Designing a minibinder against a DUF6879 domain-containing protein

Our target is a DUF6879 domain-containing protein from Actinomycetes: MEKLPVPTDDDFAELFASAAGGLAHLELRDLYAVNYEDERWRWWVDNGRPDRMPREIHPWWDLTATTARRVTMRRARVYSVPASDYIRFEAAGAWQNVDAGEAVRWVSRDLVSDLCLPGNDCWLVDETRVMFNLFDGQGRPTGVQVTEDPAVVRRCVEAFEAVWERGIDHDDMRFA

We start from a minibinder of 64 residues: MEETKGDRLERLYREFRERVDDEGLSLREAADRFADYLRENVDGLDPKGYRSWAIAVIALDRRR

Structure prediction before any mutation:
Amino acid sequence: MEKLPVPTDDDFAELFASAAGGLAHLELRDLYAVNYEDERWRWWVDNGRPDRMPREIHPWWDLTATTARRVTMRRARVYSVPASDYIRFEAAGAWQNVDAGEAVRWVSRDLVSDLCLPGNDCWLVDETRVMFNLFDGQGRPTGVQVTEDPAVVRRCVEAFEAVWERGIDHDDMRFA
Amino acid sequence: MEETKGDRLERLYREFRERVDDEGLSLREAADRFADYLRENVDGLDPKGYRSWAIAVIALDRRR
Repeated sequence: MEKLPVPTDDDFAELFASAAGGLAHLELRDLYAVNYEDERWRWWVDNGRPDRMPREIHPWWDLTATTARRVTMRRARVYSVPASDYIRFEAAGAWQNVDAGEAVRWVSRDLVSDLCLPGNDCWLVDETRVMFNLFDGQGRPTGVQVTEDPAVVRRCVEAFEAVWERGIDHDDMRFA
Repeated sequence: MEETKGDRLERLYREFRERVDDEGLSLREAADRFADYLRENVDGLDPKGYRSWAIAVIALDRRR
């Protein structure tokens, strides 16, 4: 499976537009390196790690909202317990995903040990295509791999749905 | 009458489509024209960010 460059915002806009029925995003990591020098991360740490971030003004949210009015958007996050600071930060911001029209669920990793999950995060498009998100050993994005192989797609869809069925809706989550 | 941000974007896009011919342009070239339109005619919207938004909307229009 050929490795492609990390997607640009334009690449994601095309991915979103290509969906006719649904987009699903499976996220499996407790930490992604991209955020440690991020002003929002620093603000969160410096302001007592609140449960809810202020609204971010960014065109990504308008793209998401436009897309969610047209197709079903779901996001499932598998996290380890106790939650890392990164997961707590992401959870503090996830109300914006829900506000934009995504359905977001969380599941503890110890509740999915019996599942066969893919080795990488992925986007599922219409249950016909998978885009895997690749990271290096430090959590930095390194690219993507895309496939329409029915056997691979089916396994990833089954994994996503199994995680989804065990998940807790974001609005009901408690990160104590 | 109050105009939501979503309604504003849809209106601006419709105006763009009426005024700017994108025949023969790729999706990204057409979206560049939308970014130019925003830069020249609109305050308070980031032209670069809404260029990517336009890629999605133009792609959908072209499939209809």

The site is mostly helical. On the target, the acidic D9, D10, D11 and E14 lie beside the nonpolar A13, F16 and A17, and a second stretch supplies P59, D62, L63, T66 and the basic R69 and R70. The binder meets this surface mainly with its third helix.

Every structure and outcome here is a computed prediction, untested by experiment. Each round makes swaps in the parent sequence, our best design so far, and is judged against it.

We begin with W53L. This third-helix tryptophan rests on the target's D62 and L63 and hydrogen-bonds to T66. Predicted binding drops sharply. Leucine touches D62 and T66 but cannot make that bond. The binder's D7 gains a salt bridge to target R69, while its L9 loses contact with target D62 and its Y50 loses both the P59 contact and the D62 hydrogen bond. The large ring probably helps seat its neighbors.

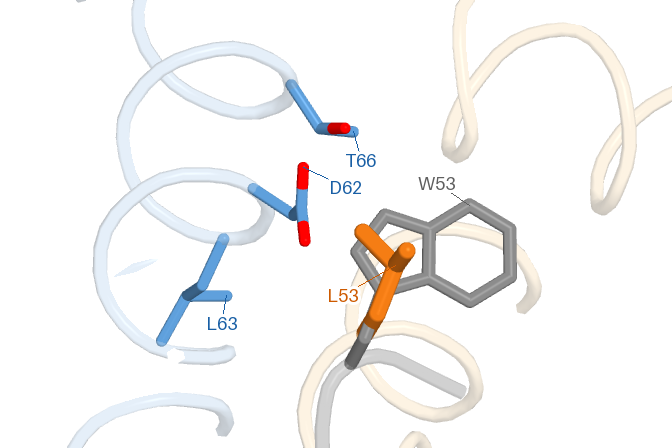
W53L beside target D62, L63 and T66, with the old side chain gray, the new one orange and the target's residues blue. Each close-up shows one of several predicted models, with close polar atoms joined by dashes; some don't hold up in repeat predictions, and the text doesn't count them.

Next is E10K+V57L. The binder's E10, in the first helix, grazes target R69, and its V57, in the third, grazes target T66. The pair greatly loosens the modelled grip, and no reliable pose emerges. Lysine may repel R69, but we cannot separate the swaps.

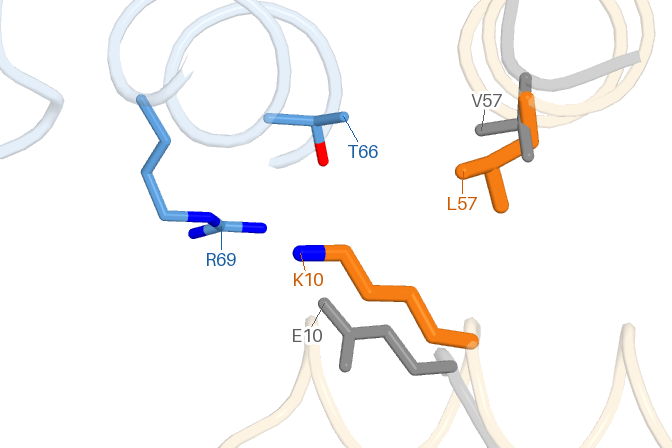
E10K+V57L laid onto the parent's pose, near target T66 and R69.

Now take R28K+Y50E. R28, in the binder's second helix, lies against target D10 and forms salt bridges with D11 and E14. Y50, in the third, touches target P59 and hydrogen-bonds to D62. The binder is predicted to become far less sticky, with its placement uncertain. Glutamate may be repelled by D62, and lysine may not span the acids as arginine does.

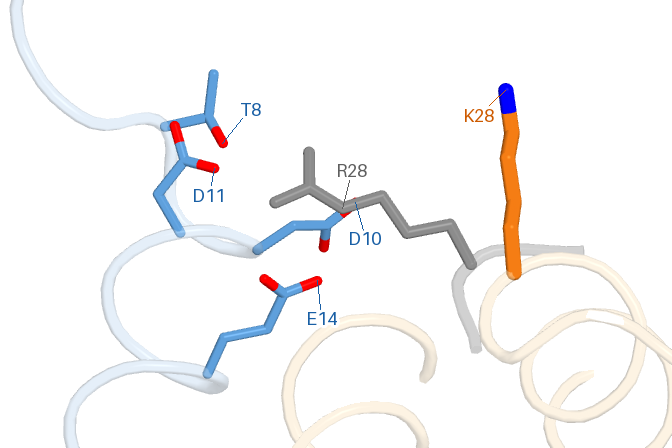
R28K with target T8, D10, D11 and E14.

R28Y+G49M replaces that same bridging arginine, along with a third-helix glycine that skims target P59. If we introduce both, binding is expected to weaken greatly. No dependable arrangement appears. Lost charge, crowding near P59, or both could be responsible.

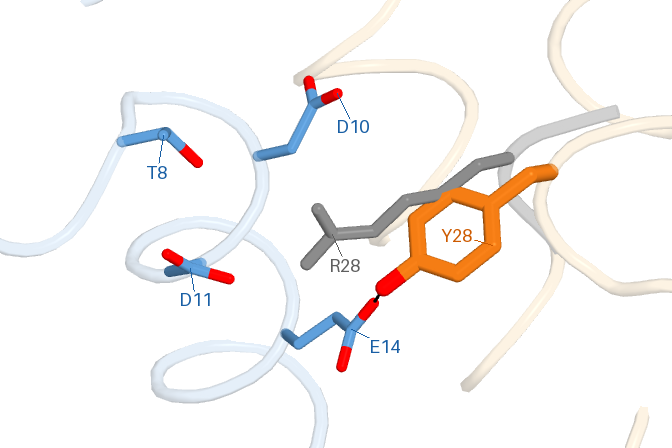
R28Y with target T8, D10, D11 and E14.

R28Q changes only the arginine that pairs with target D11 and E14. Computed binding falls steeply, and the binder finds no clear seat. Glutamine is polar but neutral, which suggests that this acidic patch needs a positive partner.

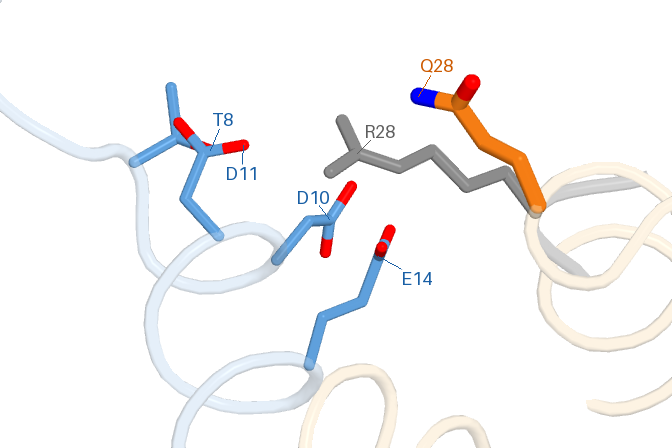
R28Q laid onto the parent's pose, near target D10, D11 and E14.

In the third helix, R51L replaces an arginine that forms a salt bridge with target D10. This loosens the predicted grip severely and leaves the pose unresolved. The likely reason is that leucine offers an acid neither charge nor a hydrogen bond.

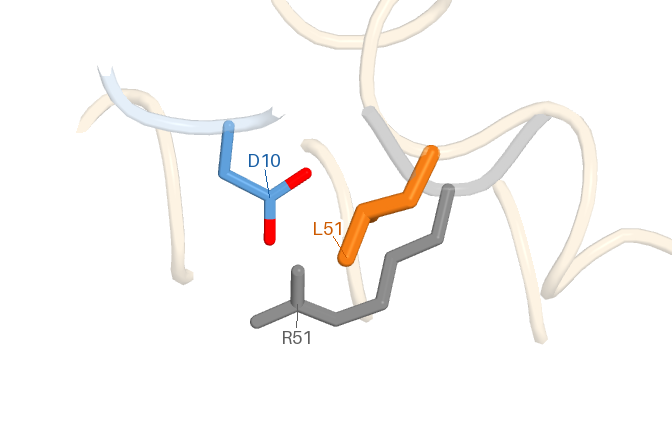
R51L beside target D10.

Further along that helix comes I55V+A59I. The binder's I55 nestles against target D10, A13 and E14, while its A59 just reaches target A17. The modelled binder turns much less sticky, with no trustworthy pose. Valine may leave a gap, or the new isoleucine may crowd A17.

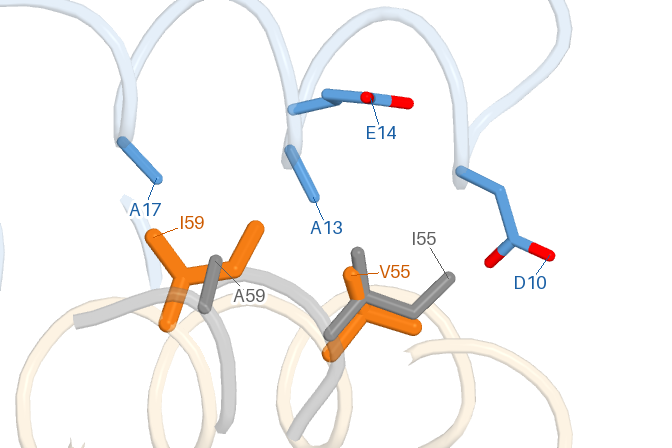
I55V+A59I with target D10, A13, E14 and A17.

D46W+R51N alters a binder loop aspartate that brushes target P59, plus the arginine paired with target D10. With both in place, expected binding is far weaker and the geometry is in doubt. Losing the salt bridge could be enough, as R51L suggests, so we learn little about tryptophan.

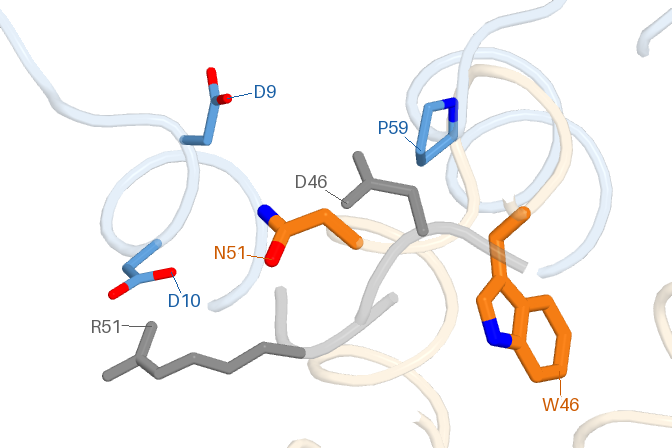
D46W+R51N laid onto the parent's pose, near target D9, D10 and P59.

Consider S52E. This third-helix serine sits against target D9 and hydrogen-bonds to D10. Predicted binding plunges, and no convincing complex forms. A longer, negative side chain probably suits neither the space nor the charge beside those aspartates.

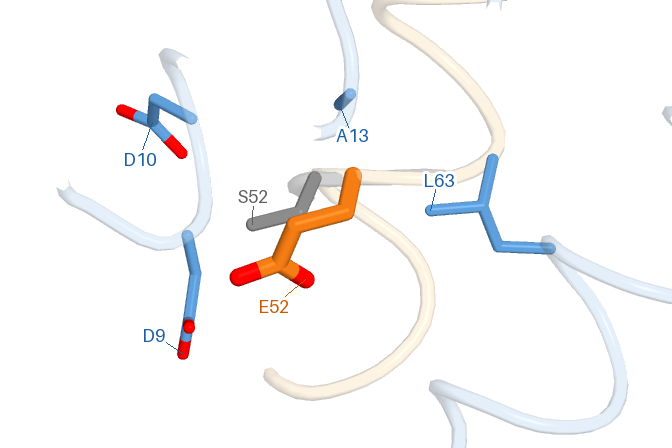
S52E with target D9, D10, A13 and L63.

Our parent sequence is still the starting design when we try L60Y, where leucine, late in the third helix, leans on target R70. The swap improves the modelled grip. Tyrosine leans on R70 too, so the contacts alone do not explain the gain, though an aromatic ring may suit arginine's flat, charged group better. L60Y joins the parent sequence.

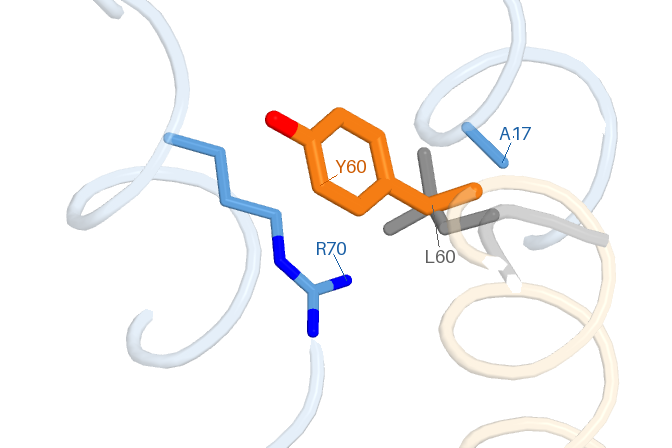
L60Y beside target A17 and R70.

L27P+G49A changes a second-helix leucine with no lasting target contact and the glycine near target P59. The binder is computed to be far less sticky, and cannot be placed with confidence. Proline may disturb the helix, or even alanine may be too large at position 49.

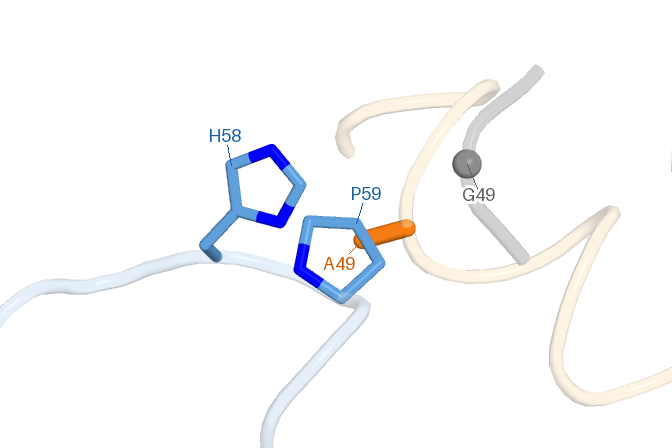
G49A laid onto the parent's pose, near target H58 and P59.

G49L changes that glycine, with its faint touch on target P59, by itself. If leucine goes in, predicted binding weakens greatly, without a settled pose. Every variant replacing this glycine has fared badly, so perhaps there is little room for a side chain, or the backbone needs glycine's flexibility.

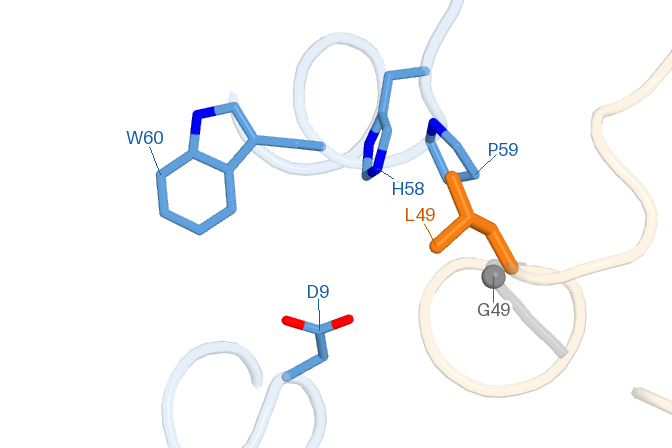
G49L laid onto the parent's pose, near target D9, H58, P59 and W60.

With L27F we return to the binder leucine that has no steady partner on the target. Modelled binding drops heavily, and the pose is unreliable. The contacts give no explanation, although the ring might upset the binder's own packing.

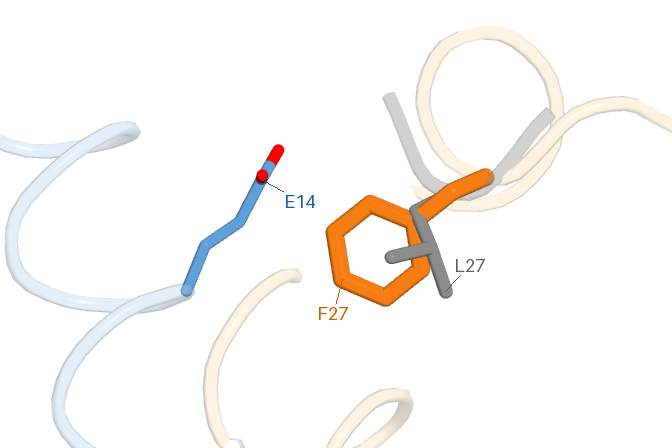
L27F laid onto the parent's pose, near target E14.

R51H+I55M replaces the arginine bridging to target D10 and the isoleucine lying over target D10, A13 and E14. Together they loosen the predicted grip greatly. Histidine touches and hydrogen-bonds to D10, and the binder's S52 gains a bond to that residue's backbone, but the salt bridge is gone. Methionine keeps D10 and E14 and loses A13. Either loss might outweigh the new bonds.

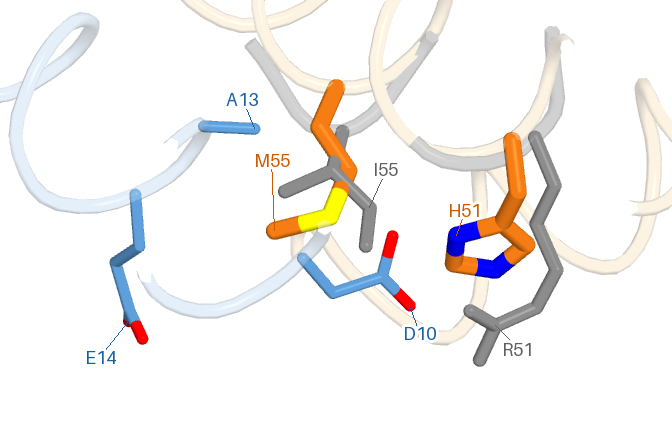
R51H+I55M with target D10, A13 and E14.

Now comes G6E+A56V. The binder's G6, in the first helix, makes no consistent target contact, and its A56, in the third, only grazes target A13, A17 and L63 in this parent. The pair makes the binder stickier in the prediction. E6 forms a salt bridge with target R69, and V56 settles against target A13, L63 and T66. The binder's R28 also presses onto target E14, and its Y60 gains hydrogen bonds to the target backbone at F16 and A19. Charge pairing and a snugger fit may both help, though neither is tested alone. Both swaps enter the parent sequence.

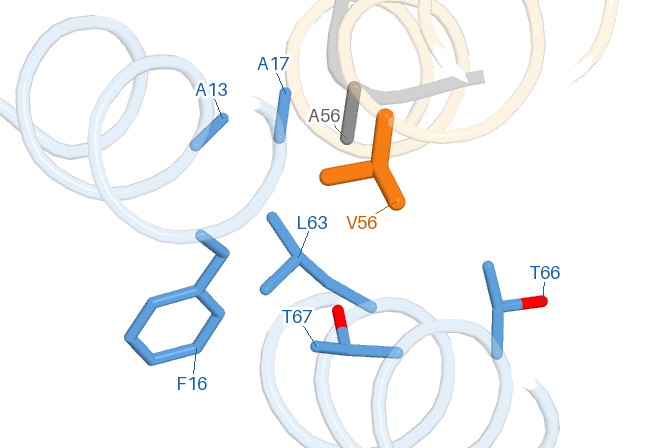
A56V among target A13, F16, A17, L63, T66 and T67.

V56L+A59D changes that valine, seated on target A13, L63 and T66, and the alanine that skims target A17. If we make both swaps, binding is expected to weaken sharply, and no credible pose remains. Leucine may overfill the space, or aspartate may pay for shedding water beside a nonpolar surface.

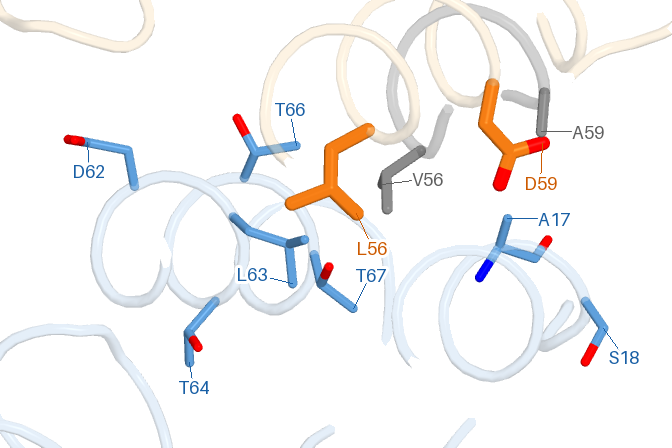
V56L+A59D laid onto the parent's pose, near target A17, S18, L63 and T66.

A59V changes only the alanine lightly touching target A17. Predicted binding falls a long way. Valine now presses on A17, the binder's L27 meets target E14, and its R63 hydrogen-bonds to the backbone of target S18, but its Y60 loses contact with target V71. Extra bulk may shift the helix, which would also fit the isoleucine and aspartate variants. Added contacts need not mean a better design.

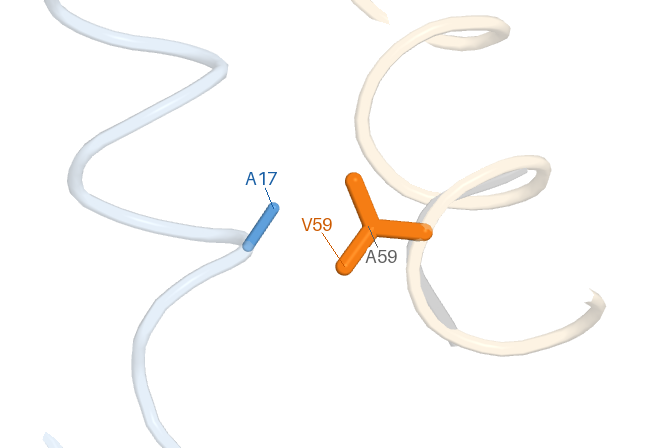
A59V beside target A17.

The best design overall carries G6E+A56V+L60Y and is predicted to bind far better than the start, with a confidently modelled interface: MEETKEDRLERLYREFRERVDDEGLSLREAADRFADYLRENVDGLDPKGYRSWAIVVIAYDRRR

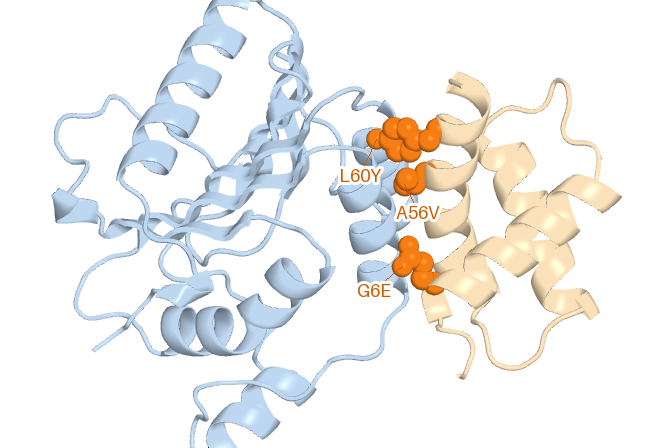
The whole final complex, with the target pale blue, the binder pale orange and the side chains from G6E+A56V+L60Y as orange spheres.

So what does this target want? The predictions favor a helix closely fitted to its nonpolar middle, with matching charges around it. At the target's D9 to E14 stretch, they favor arginines at binder positions 28 and 51 and a small hydrogen-bonding serine at 52. Around target D62 and T66, they favor the large ring of binder W53, accompanied in the best design by Y50 and the untested K5 and L9. Binder I55 and V56 supply branched nonpolar side chains over target A13, and binder E6 pairs with target R69, although the evidence for these comes from paired swaps. At binder position 60, tyrosine is favored, lying against target A17, R70 and V71 and bonding to the nearby backbone, as binder R63 also does.

The predictions argue against neutralizing binder R28 or R51, putting an acid at 52, shrinking W53, replacing L27 with a ring, or adding bulk at G49 or A59. Even positions that scarcely touch this target can leave little freedom for change.